Reshaping a nanobody against a Dermacoccaceae cold-shock protein

The target is a cold-shock protein from Dermacoccaceae, possibly just one domain of it. The binder is a 117-residue nanobody, numbered sequentially and not by an antibody scheme.

Target sequence: MTHHTQASVHRFDEAAFTGELITDAGRVLPFDADAFARSGLRTLRVGQRLNVDHGPDGIRRLWIEGIGTGQQIR

Starting nanobody: EVQLVESGGGLVQPGGSLRLSCVGSGRISSSIFMGWYRQAPGQEPEFLARILSDGLTFYADSVKGRFTISRDLAKSTVYLQMDYLKPEDTAVYYCNALSRSGPRAAWGQGTQVTVSS

Modelled complex:
């Protein structure tokens, strides 16, 4: 079961590349370094807006609206 | 505790090329990613490129088309090929790696690249 939403970066650990997103509904969603690395994003800042796919196991994908992941993925 | 060692820096004329190497003490295929950053004096560190464990690559817009990240898994080495170098590319270049098992990214000590006009 996957839920698509928008969220803001709530916390980002620049040494571990992990953090938390907060949805517009106020739900806090942690993400790991693998999810960050696959986003293609260079870094994250608190307050940055992201699109999020999440499920029971946590965040599956995060990305910036209107910005690709650097390369087209099929 | 992963150790990374950069090499290949030096002095080069504008328009020239350099290839940087980053040798890791462990298997780099078990890393979530490896990447390259640079820092000029008085500046914040700048992301340049990243390569993931499956080979997917990402580049900063400032270097796209001029820099190429690659790797040799057998040698536990990541490379940064830098072409068409400009004076503004002058910086200390660092590699990093994030292991699946480690809590923090490992960083090398850096290699100086100087592009003199």
């Amino acid at each position: 079961m996957t839920h698509h939403t928008q969220a803001s970066v709530h916390r980002f650990d620049e040494a571990a590349f992990t953090g938390e997103l907060i949805t517009d509904a106020g739900r806090v969603l942690p993400f790991d370094a693998d999810a960050f690395a696959r986003s293609g994003l260079r870094t994250l800042r608190v307050g940055q807006r992201l699109n999020v796919d999440h499920g029971p196991d946590g965040i599956r994908r995060l990305w910036i609206e209107g910005i690709g992941t650097g390369q087209q993925i099929r | 505790e992963v150790q990374l060692v950069e090499s290949g820096g030096g002095l080069v004329q504008p328009g020239g090329s350099l290839r940087l190497s980053c040798v890791g003490s462990g298997r780099i295929s078990s890393s979530i990613f490896m990447g390259w950053y640079r820092q000029a004096p008085g500046q914040e560190p700048e992301f340049l490129a990243r390569i993931l464990s499956d080979g997917l690559t990402f580049y900063a817009d400032s270097v796209k088309g001029r820099f190429t990240i690659s790797r040799d898994l057998a040698k536990s080495t990541v490379y940064l090929q830098m072409d068409y170098l400009k004076p503004e590319d002058t910086a200390v270049y660092y590699c990093n790696a994030l292991s699946r098992s480690g809590p923090r990214a490992a960083w090398g000590q850096g290699t100086q690249v100087t592009v003199s006009s």

The site takes in the target's Ala15 to Phe17, a helical stretch between Ala33 and Ser39, the loop from Gly40 to Arg42, and the tail from Ile67 to Arg74. All structures and binding effects here are computer predictions, not bench measurements. Each candidate is built on the best design so far and compared with it.

1. The first candidate combines Phe58→Trp in CDR2 with Leu98→Met in CDR3. The starting nanobody has no reliable placement, so neither old residue has contacts to report. When you put both into the binder, predicted affinity rises, and both are kept. Trp58 lies across the target's Arg38 to Gly40 and Gly68 to Gly70, hydrogen-bonding to the backbone of Ala37 and Arg38, while Met98 meets the target's Ala16. A broad ring plausibly suits the exposed backbone around those glycines, but this pairing cannot apportion credit.

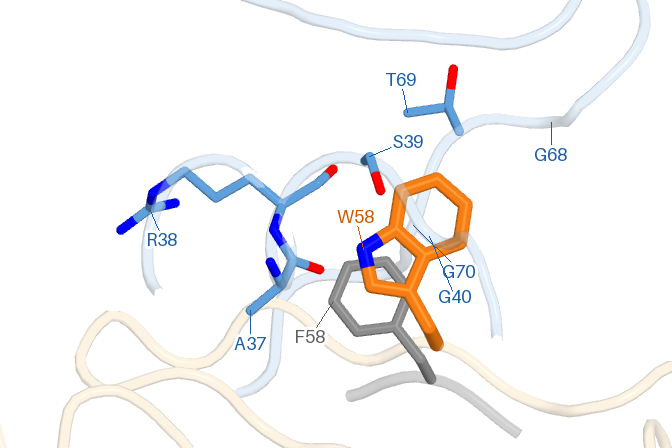
Phe58→Trp beside target residues 37–40 and 68–70, with the old side chain gray, the new one orange and the target blue. These views use one predicted model apiece and draw its polar contacts as dashes; the description keeps to bonds found in a majority of the models.

2. Leu56→Ala shortens a CDR2 side chain that rests on the target's Gly70. Once this variant is adopted, the binder is expected to bind more loosely, so Leu56 stays. The complex no longer has a dependable arrangement, perhaps because a methyl group covers too little of the tail.

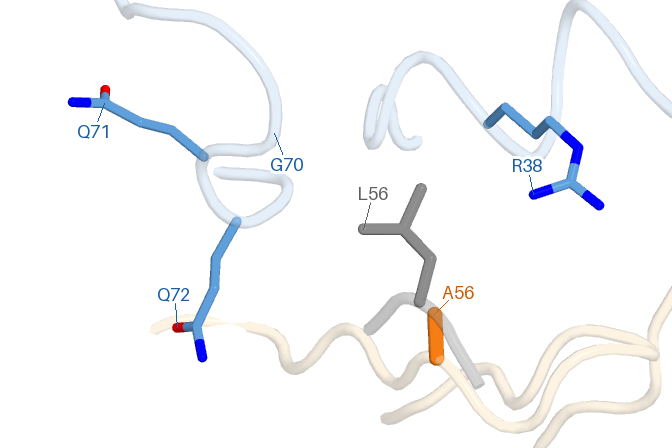
Leu56→Ala with the target's Arg38, Gly70, Gln71 and Gln72.

3. Trp58→Leu replaces the ring that spans the target's Arg38 to Gly40 and Gly68 to Gly70. If it is made, binding is likely to be poorer, and it is dropped. The nanobody's placement becomes uncertain. Leucine has neither a flat face nor a side-chain hydrogen-bond donor, so being hydrophobic seems insufficient here.

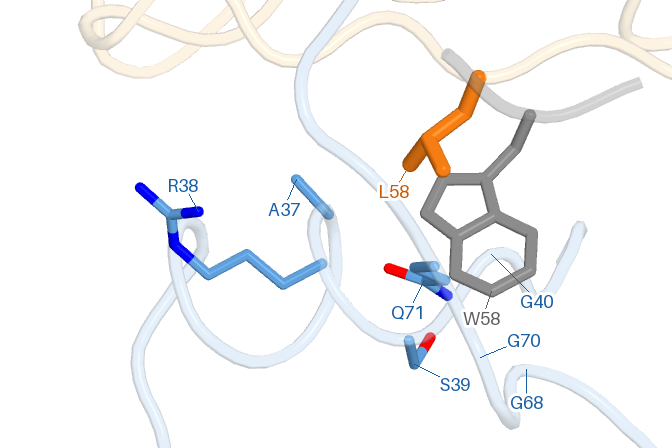
Trp58→Leu near the target's Ala37 to Gly40, Gly68, Gly70 and Gln71.

4. Phe33→Trp enlarges a CDR1 ring that sits against the target's Phe17 and Ala37. Applied to this binder, it yields a looser predicted complex with no trustworthy geometry, and Phe33 remains. The space between strand and helix may be too tight for an indole.

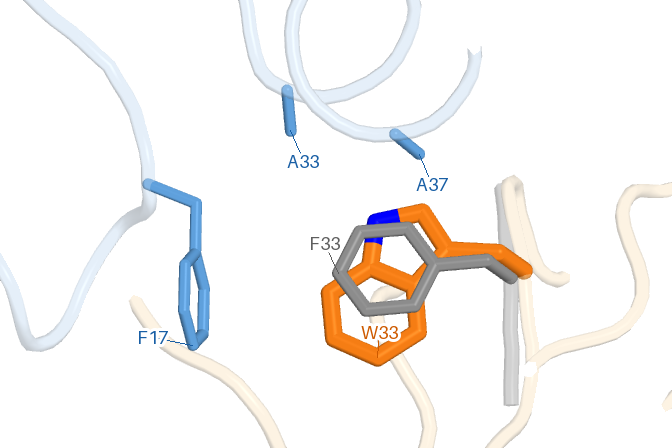
Phe33→Trp with the target's Phe17, Ala33 and Ala37.

5. Next is Thr57→Val in CDR2. The threonine touches the target's Ile73 and hydrogen-bonds to the backbone of its Gln71 through both main chain and side chain. With valine, binding rises, per the model, and the substitution carries forward. The hydroxyl's bond is gone, but the main-chain bond and the Ile73 contact survive. A nonpolar group of similar shape is probably the better neighbor for isoleucine.

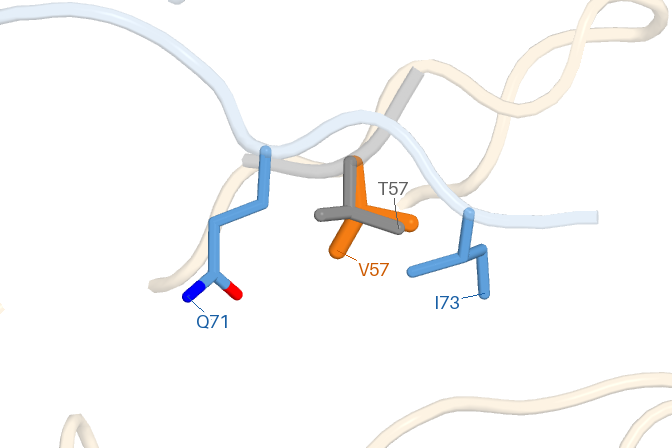
Thr57→Val alongside the target's Gln71 and Ile73.

6. Ile32→Val trims a CDR1 residue that leans on the target's Ala33 and Asp34. Checked in silico, it looks like a wash, so Ile32 is retained. Valine still reaches Asp34 but not Ala33, which suggests that the latter contact is worth little.

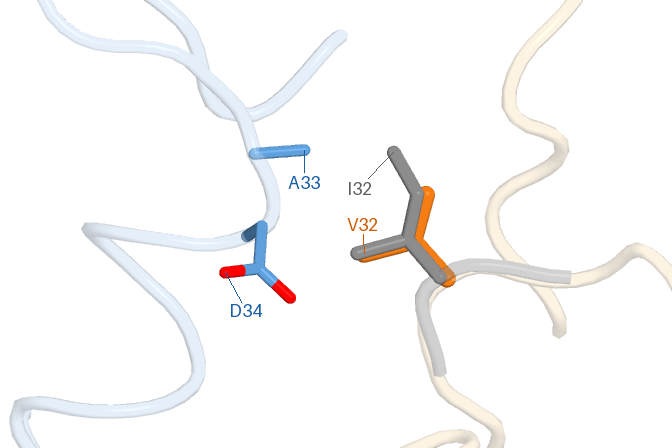
Ile32→Val next to the target's Ala33 and Asp34.

7. Leu56→Trp puts a large ring where leucine now contacts the target's Arg38 and Gly70. With this in the binder, predicted affinity falls sharply, and the candidate is set aside. No convincing binding mode remains. Taken with the alanine result, this suggests a space that fits a medium-sized side chain.

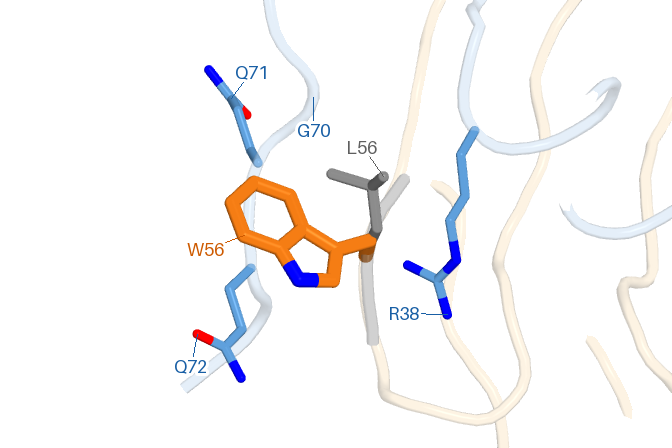
Leu56→Trp among the target's Arg38, Gly70, Gln71 and Gln72.

8. This candidate pairs Trp58→Ser with Met98→Trp. Trp58 bonds to the target's Arg38 backbone and covers Ser39, Gly40 and Gly68 to Gly70, while Met98 touches its Ala16. Once both are adopted, the modelled binder holds on far more loosely, and neither is kept. The model cannot place it with confidence. Losing the ring at 58 is a likely cause, though crowding at 98 could contribute.

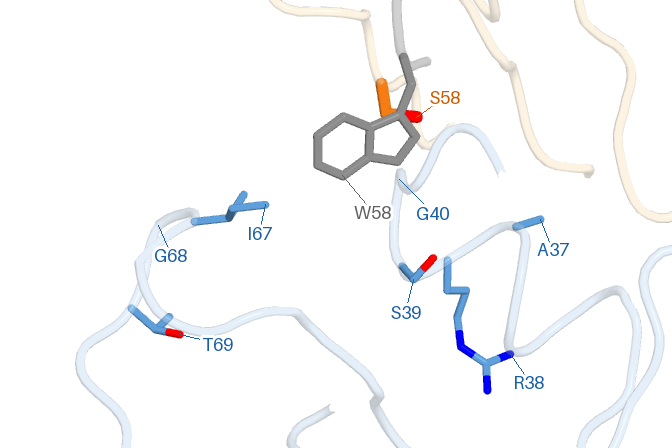
Trp58→Ser with the target's Ala37 to Gly40 and Ile67 to Thr69.

9. Tyr59→Gln alters a CDR2 residue that only grazes the target's Gln71. If it is made, binding is likely to be comparable, and the tyrosine stays. Glutamine makes equally faint contact, so neither polar side chain appears to offer the target much.

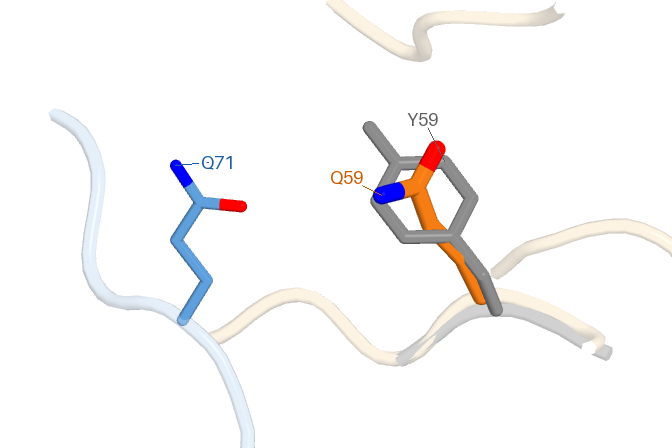
Tyr59→Gln near the target's Gln71.

10. Ile32→Asn brings a polar amide to the binder's contact with the target's Ala33 and Asp34. It yields a looser binder in the prediction and is not kept. Asparagine just brushes those residues, although the binder's Phe33 picks up contact with Ala33. Since valine is tolerated, the position seems to prefer a branched nonpolar side chain.

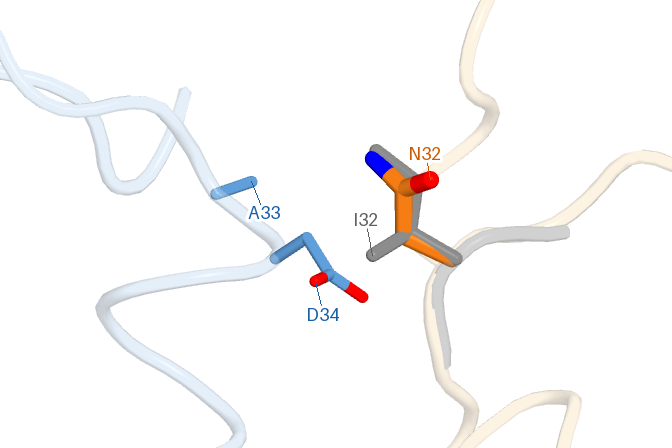
Ile32→Asn beside the target's Ala33 and Asp34.

11. Tyr59→Phe removes the hydroxyl from the ring that skims the target's Gln71. Modelled binding rises, and Phe59 joins the best design so far. The ring now sits properly against Gln71, and the binder's Val57 gains side-chain contact with it too. A wholly nonpolar ring may settle closer than tyrosine or glutamine because it has no polar tip to keep hydrated.

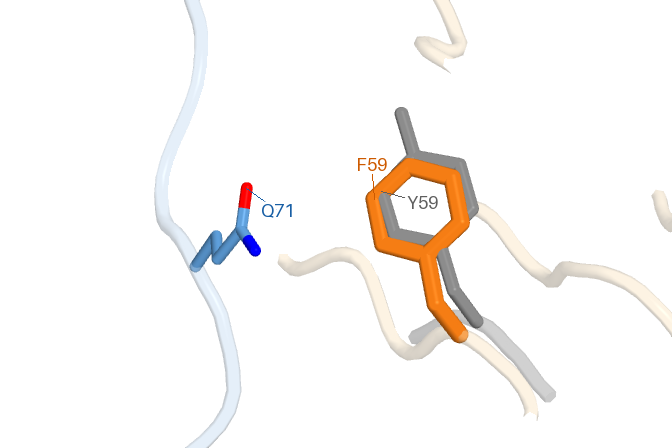
Tyr59→Phe with the target's Gln71.

12. Trp58→Phe restores the starting residue. The tryptophan currently covers the target's Arg38 to Gly40 and Ile67 to Gly70 and bonds to the Arg38 backbone. In silico the reversal looks like a downgrade, so Trp58 stays. Phenylalanine loses the hydrogen bond and no longer reaches Ser39, Ile67 or Gly68. The binder's Leu56 shifts from the target's Arg38 to Gln71, while Val57 and Phe59 lose their packing against Gln71. This isolates a benefit of tryptophan, probably from both its area and its NH group.

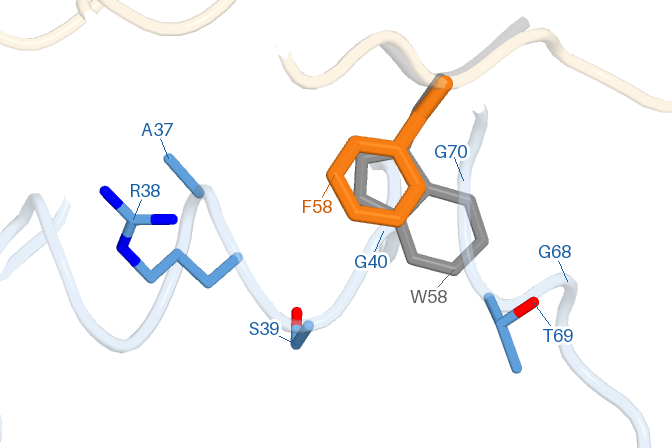
Trp58→Phe against target residues 37–40 and 68–70.

13. Leu52→Arg and Leu56→Ile come together in CDR2. Leu52 rests on the target's Ala37 and Arg38, and Leu56 on Arg38 and Gly70. When you put in both, predicted affinity drops steeply, so both leucines remain. The variant has no well-defined placement. A new positive charge beside Arg38 could be repelled, and isoleucine's branching could fit badly, but the two effects cannot be separated.

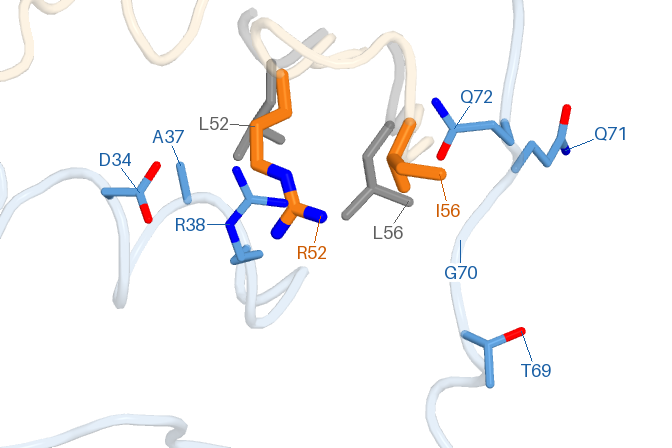
Leu52→Arg and Leu56→Ile, overlaid on the earlier design's pose, near the target's Asp34, Ala37, Arg38 and Thr69 to Gln72.

14. Here Ile51→Arg in CDR2 accompanies Ala105→Arg in CDR3. Ile51 contacts the target's Ile73, while Ala105 touches its Phe17 and makes a main-chain hydrogen bond with Ala15. With both adopted, the binder is expected to bind more loosely, and the pair is dropped. Arg105 keeps alanine's contacts, but Arg51 only skims Ile73 and Arg74. The binder's Val57 loses packing against Gln71, although its Arg50 gains the target's Phe17 and its Met98 gains Phe17 and Ala33. Weaker nonpolar contact at Ile73 is one possible cause, but either arginine could be responsible.

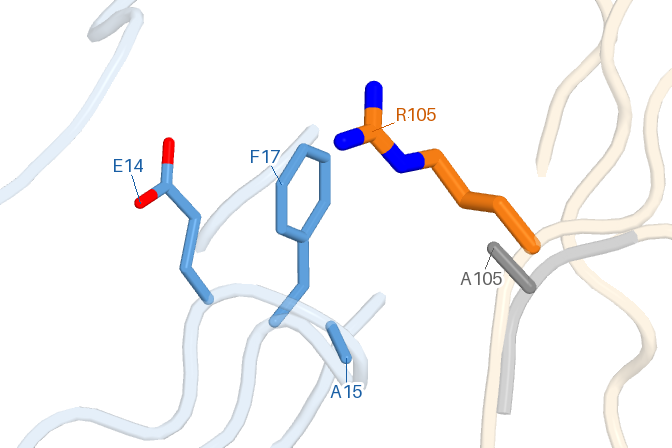
Ala105→Arg with the target's Glu14, Ala15 and Phe17.

15. Ile51→Val takes one carbon off the same binder residue facing the target's Ile73. If it is made, binding is likely to be better, and Val51 is carried forward. Valine keeps the Ile73 contact, and the binder's framework Arg71 now rests against Ile73 as well. The smaller side chain may leave room for a closer fit.

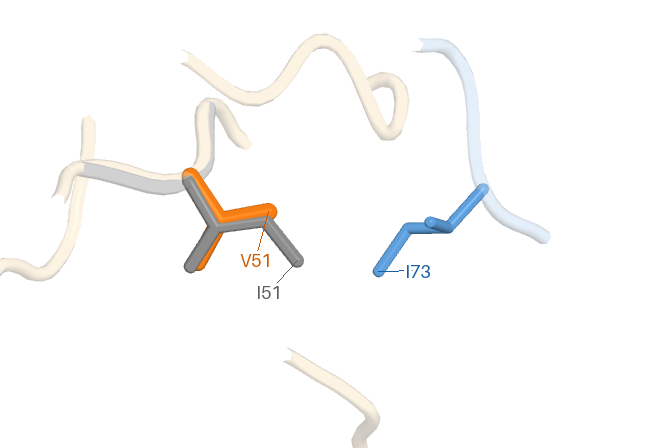
Ile51→Val next to the target's Ile73.

16. Trp58→Ser, this time alone, removes the ring that bonds to the target's Arg38 backbone and bridges its helix and tail. It yields a looser predicted binder, and Trp58 is retained. Serine makes only glancing contact with Ala37 and Gly40, and the binder's Phe59 comes away from the target's Gln71. As with phenylalanine, shrinking this residue seems to unsettle its neighbors too.

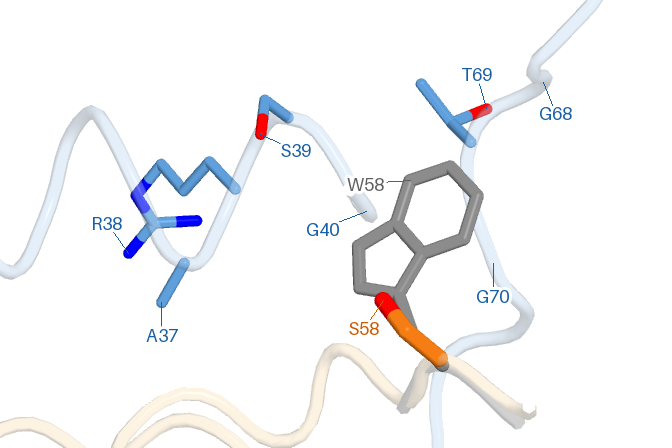
Trp58→Ser facing target residues 37–40 and 68–70.

17. Ala105→Val adds bulk where the binder touches the target's Phe17 and bonds to the Ala15 backbone. Binding drops, per the model, so alanine stays. Valine preserves both contacts, but the binder's Arg50 loses the target's Phe36, Arg104 loses Ala15, and Met98 moves from Ala16 to Ala33. The larger side chain may nudge the surrounding interface out of position.

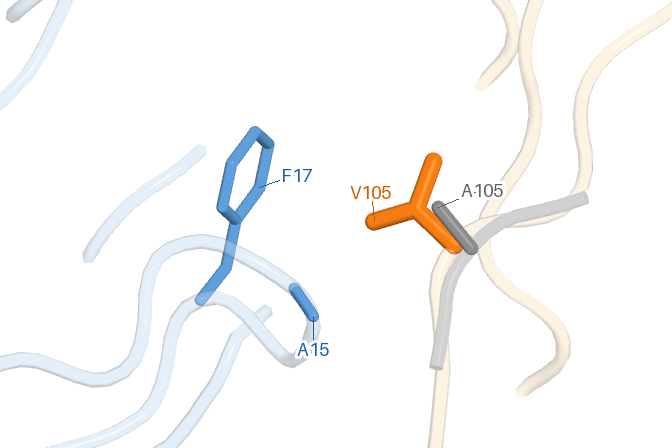
Ala105→Val beside the target's Ala15 and Phe17.

18. Asn96→Ser and Arg104→Leu both alter CDR3. Asn96 lightly touches the target's Phe17, and Arg104 lies against its Ala15. Checked in silico, the pair looks like a downgrade and is left out. Neither new residue holds a lasting contact, the binder's Ala105 loses its bond to Ala15, and Arg50 loses Phe36. Met98 reaches the target's Phe17 and the binder's Arg100 forms a salt bridge with the target's Asp32, but these apparently do not compensate. Which substitution matters more is unresolved.

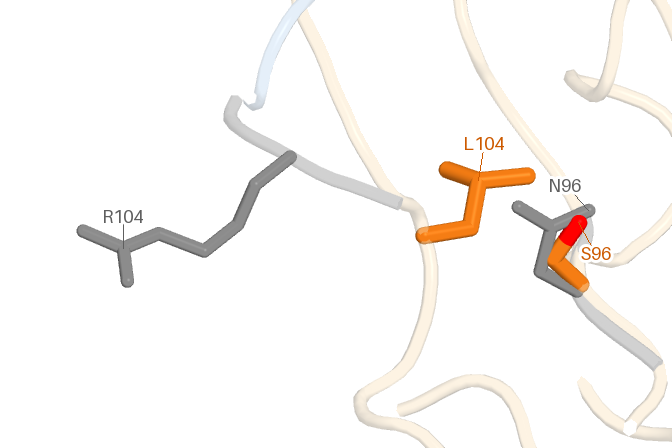
Asn96→Ser and Arg104→Leu, with the old binder overlaid on the new pose and no target residue near enough to draw.

19. Gly55→Ile adds a side chain to a CDR2 residue whose main chain hydrogen-bonds with that of the target's Ile73. When you put it into the binder, predicted affinity falls a long way, and glycine stays. The complex loses any reliable arrangement. Glycine allows backbone angles and a close approach that isoleucine resists, and this turn probably depends on one or both.

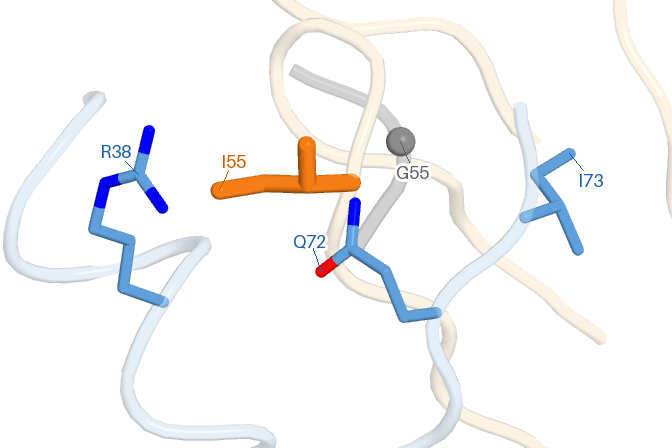
Gly55→Ile, overlaid on the earlier design's pose, near the target's Arg38, Gln72 and Ile73.

The best design overall is candidate 15, carrying Ile51→Val, Thr57→Val, Phe58→Trp, Tyr59→Phe and Leu98→Met. It is predicted to bind far better than the start, with a confidently modelled interface.

Final sequence: EVQLVESGGGLVQPGGSLRLSCVGSGRISSSIFMGWYRQAPGQEPEFLARVLSDGLVWFADSVKGRFTISRDLAKSTVYLQMDYLKPEDTAVYYCNAMSRSGPRAAWGQGTQVTVSS

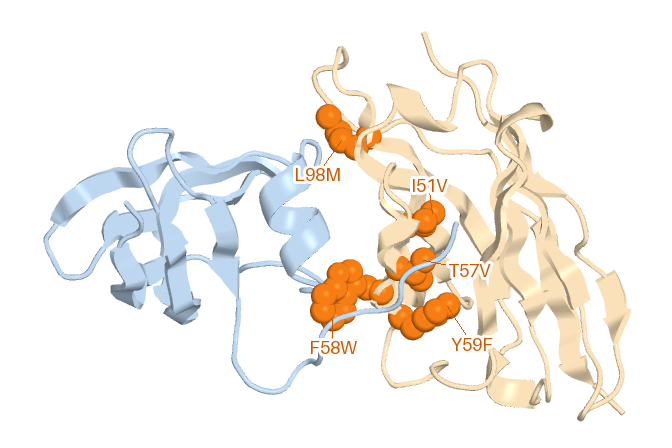
The whole final complex, with the target pale blue, the binder pale orange and the side chains that differ from the start as orange spheres.

The predictions favor a binder whose CDR2 grips the target's helix and tail together. Tryptophan at binder position 58 outperforms phenylalanine, leucine and serine, covering the glycine-rich surface and bonding to the target's Arg38 backbone. The binder's Gly55 and Val57 pair with the tail's main chain, while nonpolar Val51, Val57 and Phe59 meet the target's Ile73 and Gln71. The binder's Leu52 and Leu56 flank the target's Arg38, which also forms a salt bridge with the binder's Asp54, a position never varied.

Elsewhere on the binder, the models prefer isoleucine or valine at 32, phenylalanine at 33 and a small alanine at 105, with the CDR3 backbone bonded to the target's Ala15. Met98 is retained but never tested alone. They disfavor a smaller residue at 58, a much smaller or larger one at 56, a polar amide at 32, and extra bulk at 33, 55 or 105. New arginines at 51, 52 and 105 also fare poorly, though only paired substitutions test them.